Designing a minibinder against an acyl-CoA thioesterase

An arginine projects from an exposed strand of the target, an acyl-CoA thioesterase from Betaproteobacteria, and a 91-residue minibinder is modelled around it. Every structure and binding effect here comes from computation, with nothing measured.

Target: MPRGLFISHYPIRFSHTDMAGIVYYPNFFDMFQTVVEDWFDHWLGIRYATLISERKVALPSVRAACDFLSPARIGDTLDLTVRLDKIGRTSIAIRIDGAVRGAPSLRGEVVLVTLSLETFKSIPIPADIAARLEDYRNSTSSNSPATGGDSNVN

Starting binder: SSEELKEILEEDGSPGLIKYDGIVKVFYALITEEGNLRAFELLIPSDISEEEAEEIMEEIDRKIREKGGILESSEEFEKIAREVFEEFKKR

Backbone model:
């Protein structure tokens, strides 16, 4: 049975905001890192911390961009959906779409590179990670809303 | 609003740079024609001083302004930032 897209429900706290109560924009990139780590842990089934500490492999974000379509404020819950755009030989491109109460709030793009912590060079994506990424891609390309026979598909 | 976003950029700074051992994280943000905040993040292998960091940030901002203050993609940002880092490497 196909699984749904990974969604992180991220409550905006005071520590994420500037003095005006609006999220300070570099914190969104930190949120993206958290979402990626949770995606690995909870959907891909690969503990991110063990990947670094035991396998000596990291997936740093080497570049990212984000369009902020409306401000996210303290007290909001930001629903961050991970979409897999591309699985390269050494890199992974994802999109992170953020919504507050169903309304689009942000559109982010992140490029991750698989990096050996032994050599500090990019490496091919390990086979087990690649297989889990393919599972995610297959689930999302065949995925329909699994949460309850919703007629919103047309 | 556009005014709120401009105030945020003034208080939080743009561009920004964080140094790690042998790696630099660069931030940049601009306001789109639609009035939305567009932000970028980039990792560059480099070992720079505090003085160089300030000069690099100013030069990145200058080059982006020369192109009309418009960046459509992270690839575009990366190209500009890497050009600046390479220019400073030659000094």
């Amino acid at each position: 049975m196909p699984r749904g897209l990974f969604i992180s429900h991220y409550p905006i706290r005071f520590s994420h905001t500037d003095m005006a109560g609006i999220v300070y924009y570099p914190n969104f990139f930190d949120m993206f890192q958290t979402v990626v780590e949770d995606w690995f842990d909870h959907w891909l089934g690969i503990r991110y911390a063990t990947l670094i500490s035991e396998r000596k492999v990291a997936l740093p974000s080497v570049r990212a961009a984000c369009d902020f379509l409306s401000p996210a404020r303290i007290g909001d819950t930001l629903d961050l959906t991970v979409r897999l755009d591309k699985i390269g030989r050494t890199s992974i491109a994802i999109r992170i779409d953020g919504a507050v109460r169903g309304a689009p709030s942000l559109r982010g793009e992140v490029v991750l590179v698989t990096l050996s912590l032994e050599t500090f060079k990019s490496i091919p994506i390990p086979a087990d990670i690649a297989a889990r990424l393919e599972d995610y891609r297959n689930s999302t390309s065949s995925n329909s809303p699994a949460t309850g026979g919703d007629s919103n598909v047309n | 609003s556009s005014e709120e976003l401009k105030e945020i950029l003034e208080e939080d700074g743009s561009p920004g740079l964080i140094k790690y051992d042998g790696i630099v994280k660069v931030f940049y943000a601009l306001i789109t024609e639609e009035g939305n905040l567009r932000a970028f993040e980039l990792l560059i292998p480099s070992d720079i001083s505090e003085e160089e960091a300030e000069e690099i940030m100013e030069e990145i901002d200058r080059k982006i302004r020369e192109k009309g203050g418009i960046l459509e993609s992270s690839e575009e940002f990366e190209k500009i930032a890497r050009e600046v880092f390479e220019e400073f490497k030659k000094r």

The binder's third strand pairs with the target through backbone hydrogen bonds at V62, A64, C66 and F68. Its third helix meets that arginine, target R63, while its first two-stranded neighbourhood faces target Y25, P26 and F29. Each mutant changes the binder and is compared with the baseline, the best design so far.

Does N36E+L37I at least match the starting design?

Prediction: No, it falls far short. On the binder's pairing strand, N36 rests against target L69, and L37 against target Y25 and F68. The mutant has no reliable modelled placement. A charge beside a leucine or a branch close to the backbone could be responsible.

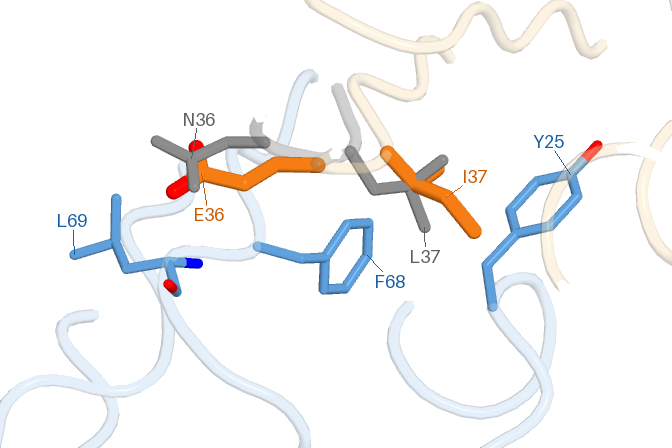
N36E+L37I near target Y25, F68 and L69, with old side chains gray, new ones orange and target residues blue. In every panel, a dashed line is a polar contact in that particular model; the text counts only contacts that most of the models share.

How would a binder carrying I18K+N36Y fare against the baseline?

Prediction: Likely better. Binder position 36 still touches target L69, and a tyrosine ring plausibly covers that leucine better than a small amide. Position 18, in the first strand, makes no lasting target contact either way, though it could help indirectly. Both changes enter the baseline.

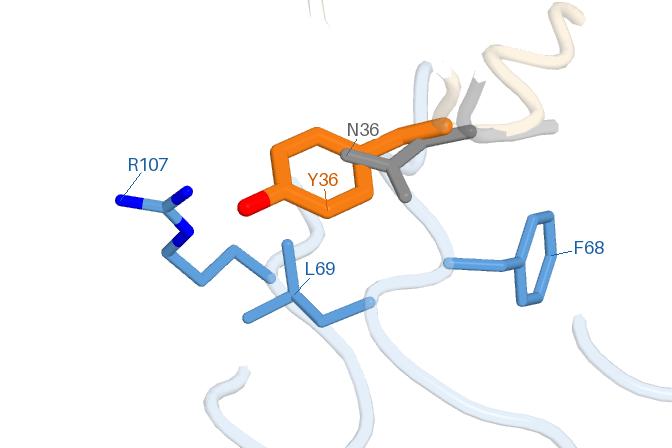
N36Y with target F68, L69 and R107.

Where should D12V+L37F rank?

Prediction: Far below the baseline. In the binder's first helix, V12 removes a charge near target D18 and touches Y25 as well as Y24. Binder F37 keeps the leucine's contacts, but binder F27 loses target F29. The larger ring may crowd this aromatic patch.

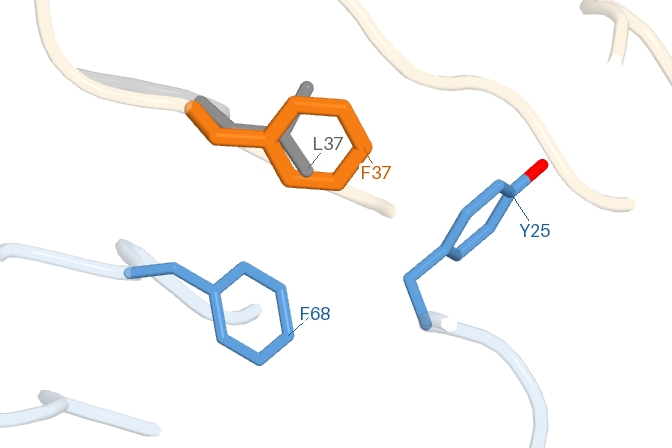
L37F with target Y25 and F68.

Is F40L+E41Y favourable or unfavourable for binding?

Prediction: Strongly unfavourable. On the pairing strand, L40 still meets target A65. Binder Y41 keeps target F29, adds side-chain contact with S61 and A64, and removes a charge near D30, while binder E75 loses target R63. These apparent gains leave the size of the drop unexplained.

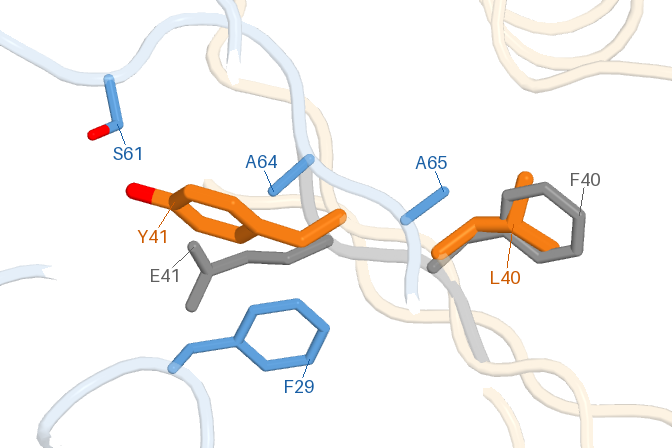
F40L+E41Y with target F29, S61, A64 and A65.

What affinity change is expected for G13M+F40M?

Prediction: A decrease. Binder loop residue G13 gives up its backbone hydrogen bond to target Y25 for a side-chain contact, and binder F27 loses target P26. Binder M40 still reaches target A65. The loop may need glycine's flexibility, or position 40 its ring.

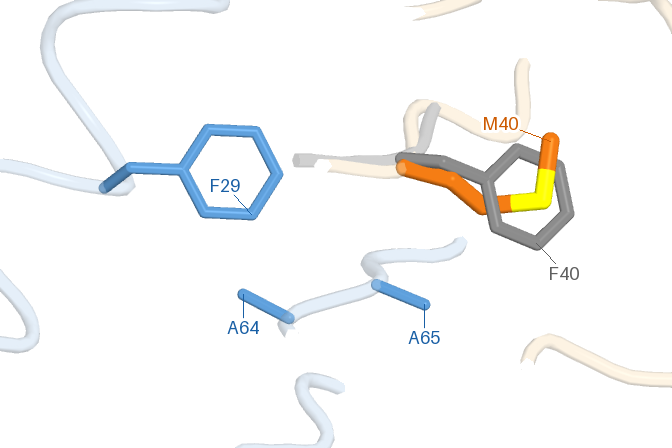
F40M with target F29, A64 and A65.

Is L43R+E58K at least as good as the baseline?

Prediction: No, it is much worse. Binder L43 ends the strand pairing against target V62, while E58, in the second helix, has no regular target partner. The mutant's position is uncertain. Arginine may suit the valine poorly, or the charge reversal may unsettle the binder.

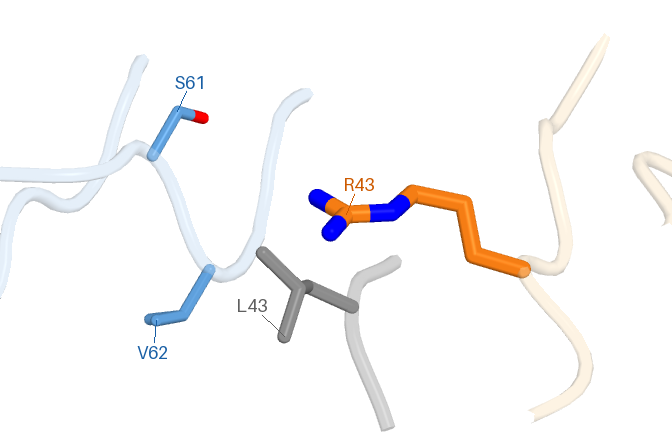
L43R overlaid on the baseline pose, with target S61 and V62.

How would the binder fare with S14T+Y36F?

Prediction: Likely far worse. Binder loop residue S14 only grazes target Y25, and Y36 covers target L69. No dependable complex emerges, so it is unclear whether the added methyl or the missing hydroxyl matters.

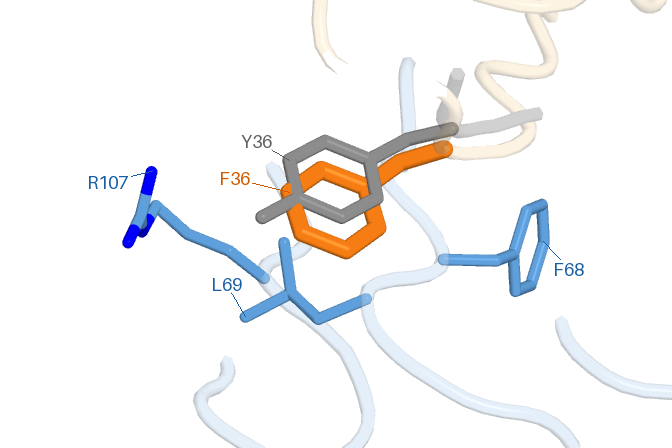
Y36F with target F68, L69 and R107.

How does S14T+E78R rank against the baseline?

Prediction: Far below it, with no trustworthy placement. In the binder's third helix, E78 forms a salt bridge with target R63, which an arginine would be expected to repel. However, S14T appears in both this mutant and the previous one, making it a suspect too.

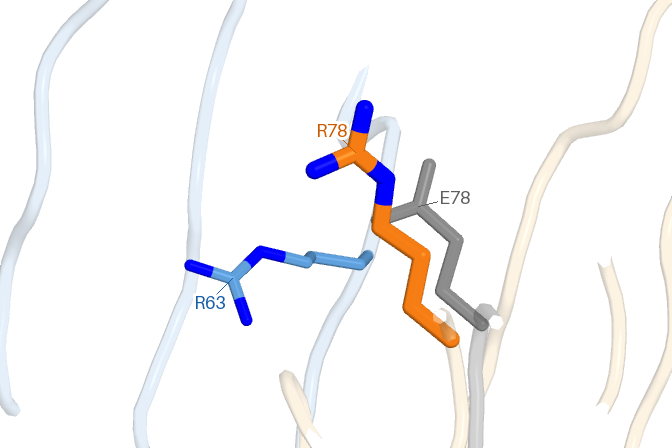
E78R with target R63.

Does R38N+L42N help or hinder binding?

Prediction: It hinders it greatly, leaving the binding arrangement unresolved. On the pairing strand, R38 forms a salt bridge with target D67, and L42 lies against target R63. Asparagine offers neither charge nor much nonpolar surface, and it generally suits strands poorly.

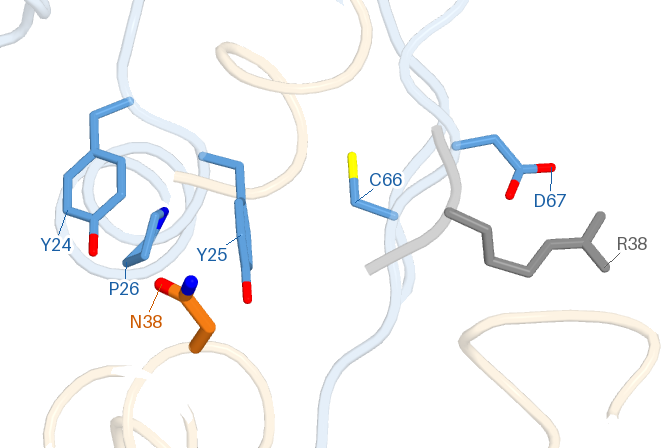
R38N overlaid on the baseline pose, with target Y25, C66 and D67.

What should L43Q+E78V do to affinity?

Prediction: Nothing to speak of. Binder Q43 keeps only the backbone bond to target V62, and V78 touches target R63 without a salt bridge. Binder L37 and L42 lose target Y25 and R63 respectively, while the first helix gains target S70 and P71, perhaps compensating. The baseline stays.

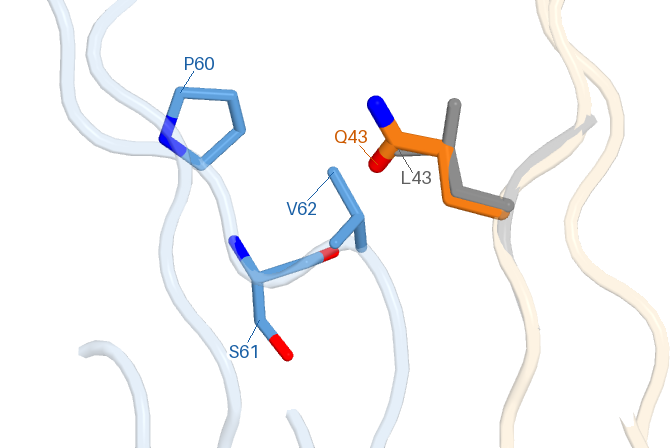
L43Q with target P60, S61 and V62.

Does I8N+L43W hold its own against the baseline?

Prediction: No, it falls short. Binder position 8, in the first helix, only brushes the target before and after. Binder W43 keeps target V62 and adds P60. The contacts show no clear cause, though asparagine may weaken the helix.

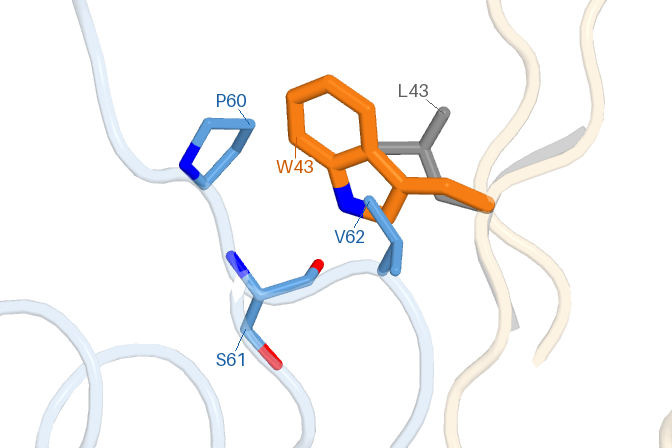
L43W with target P60, S61 and V62.

Were the binder to carry A29L+R38K, how would it fare?

Prediction: Likely much worse. In the binder's second strand, L29 still touches target Y25, and nearby K38 preserves the salt bridge to target D67. But binder D12 loses target Y24, and binder F27 loses P26. Leucine may wedge apart surfaces that alanine lets close.

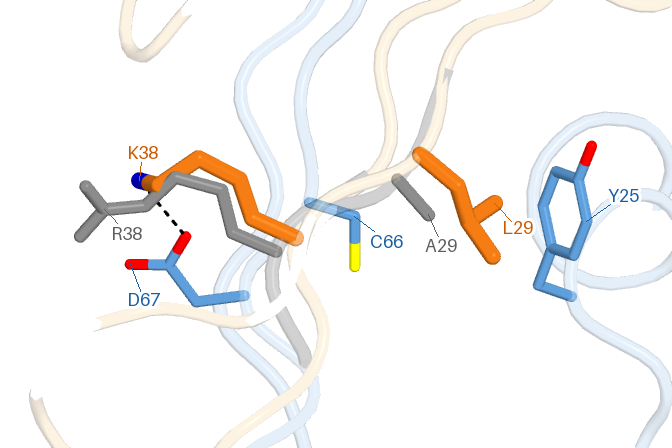
A29L+R38K with target Y25, C66 and D67.

What rank does Y28Q+L37E earn?

Prediction: Far below the baseline, without a credible bound structure. Binder Y28, in the second strand, hardly reaches target Y25 and may mainly support the fold. L37E would put a charge between target Y25 and F68, probably a costly place to shed water.

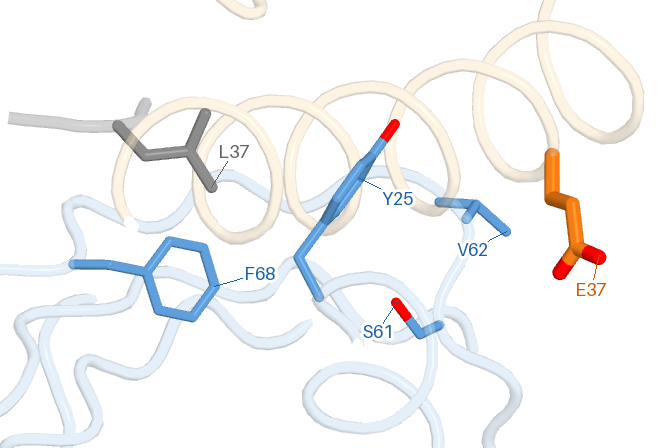
L37E overlaid on the baseline pose, with target Y25 and F68.

Is A39E+E75D favourable for binding?

Prediction: No, highly unfavourable, and the pose is in doubt. Binder A39 tucks against target Y25 and F29 while its backbone pairs with C66, a setting that seems ill suited to a long, charged side chain. Shortening binder E75 may also strain its salt bridge to target R63.

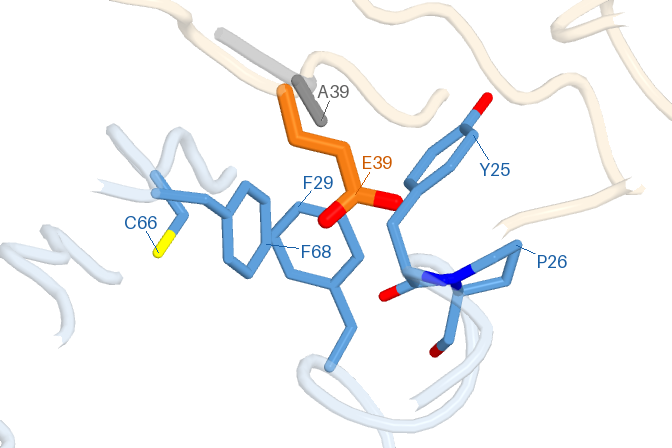
A39E overlaid on the baseline pose, with target Y25, F29 and C66.

What is the expected affinity change for E41M+L42V?

Prediction: An increase. Binder M41 keeps target F29 and the backbone bond to A64, adds S61, and removes the charge near D30. Tyrosine also removed that charge, so methionine's slim, flexible shape may matter. Binder V42, a good strand former, still touches target R63. Binder S74 gains target A64, although E75 loses its salt bridge. Both changes join the baseline.

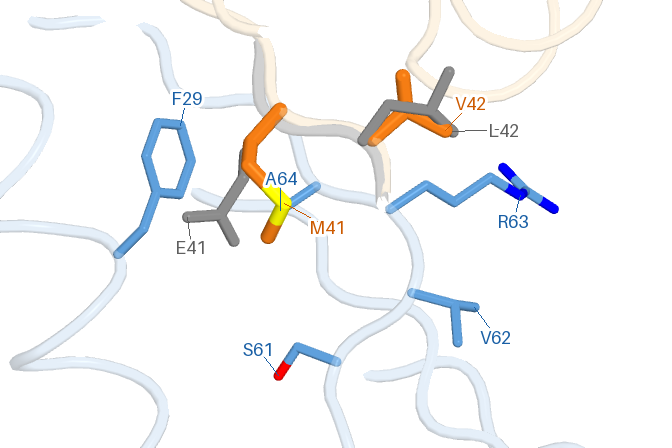
E41M+L42V with target F29, S61, R63 and A64.

Can F27D+A39K match this baseline?

Prediction: No, it does worse. In the binder's second strand, F27 covers target Y25, P26 and F29, and aspartate loses them all. Binder K39 keeps target Y25 but trades F29 for F68. The binder shifts, and its A29 leaves target Y25. Uncovering the aromatic patch is a likely cost.

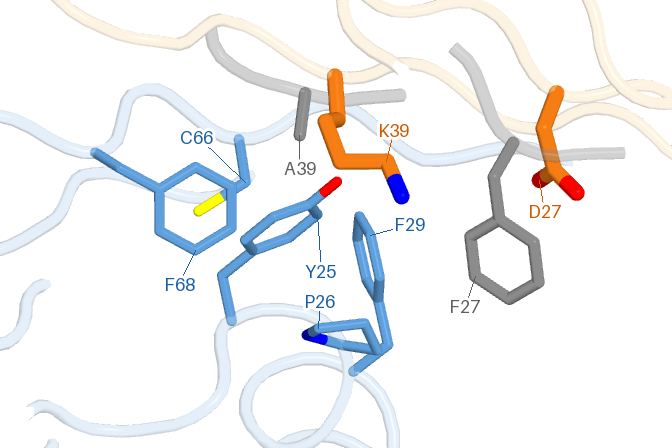
F27D+A39K with target Y25, P26, F29 and F68.

How would the binder do with V42I+S74R?

Prediction: Likely worse. Binder I42 only skims target R63. In the third helix, S74 hydrogen-bonds to target R63 and E109, whereas R74 forms a salt bridge with E109 but brings positive charge beside R63. Binder E75 loses target R63 and L37 loses Y25, suggesting a disturbed fit.

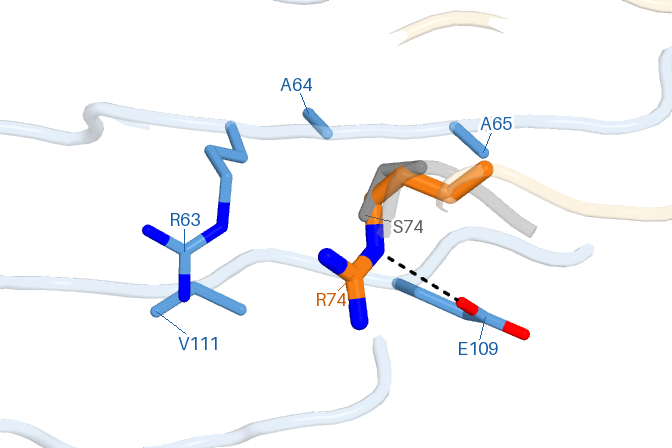
S74R with target R63, A64, A65 and E109.

Where does E7V+S74D stand relative to the baseline?

Prediction: Far below it, with no convincing docked position. Binder E7, in the first helix, has no persistent target contact. Aspartate at 74 could attract target R63 but would face E109, so either charge may struggle where neutral serine bonds to both.

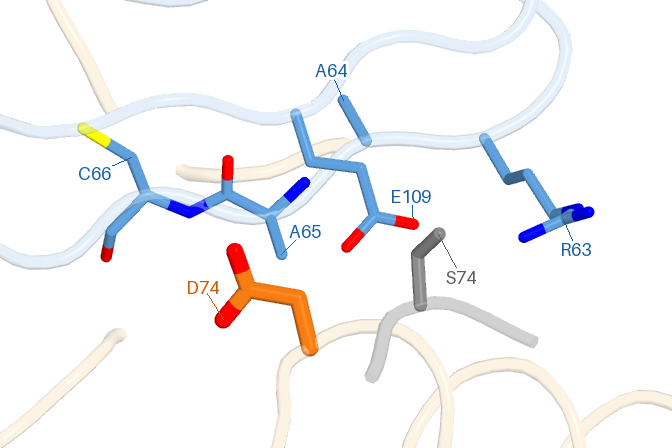
S74D overlaid on the baseline pose, with target R63 and E109.

The best design overall carries I18K+N36Y+E41M+L42V. It is predicted to bind far better than the start, with a confidently modelled interface.

Final binder: SSEELKEILEEDGSPGLKKYDGIVKVFYALITEEGYLRAFMVLIPSDISEEEAEEIMEEIDRKIREKGGILESSEEFEKIAREVFEEFKKR

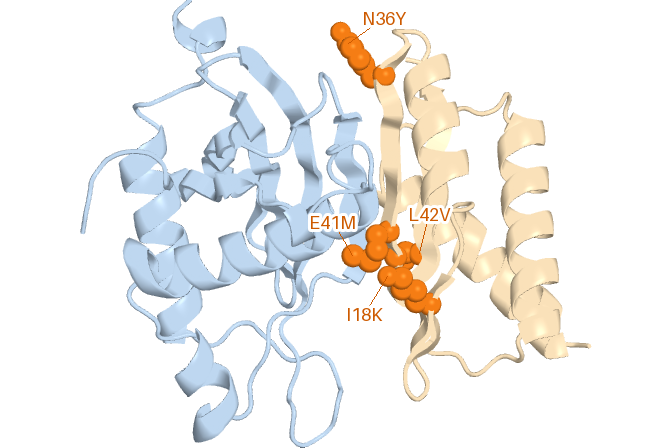
The final complex, target pale blue and binder pale orange, with side chains that differ from the start as orange spheres.

What does this target want from a binder?

The predictions favor a strand whose residues 37, 39, 41 and 43 pair with target F68, C66, A64 and V62. Around target Y25, P26 and F29, they favor closely fitted nonpolar side chains: binder F27, L37 and M41, with small alanines at 29 and 39. Binder Y36 covers target L69, F40 meets A65, and R38 supplies a positive partner for D67. Around target R63, the preferred set is a compact V42, a neutral S74 that also bonds to target E109, and glutamates at 75 and 78. Binder positions 43 and 78 appear to have some latitude, since glutamine and valine together are tolerated there.

The predictions argue against charge at binder positions 27, 37, 39 and 74, extra bulk at 29 and 37, and changes to the loop at G13 and S14. Because every mutant pairs two changes, each preference is an inference rather than an isolated effect.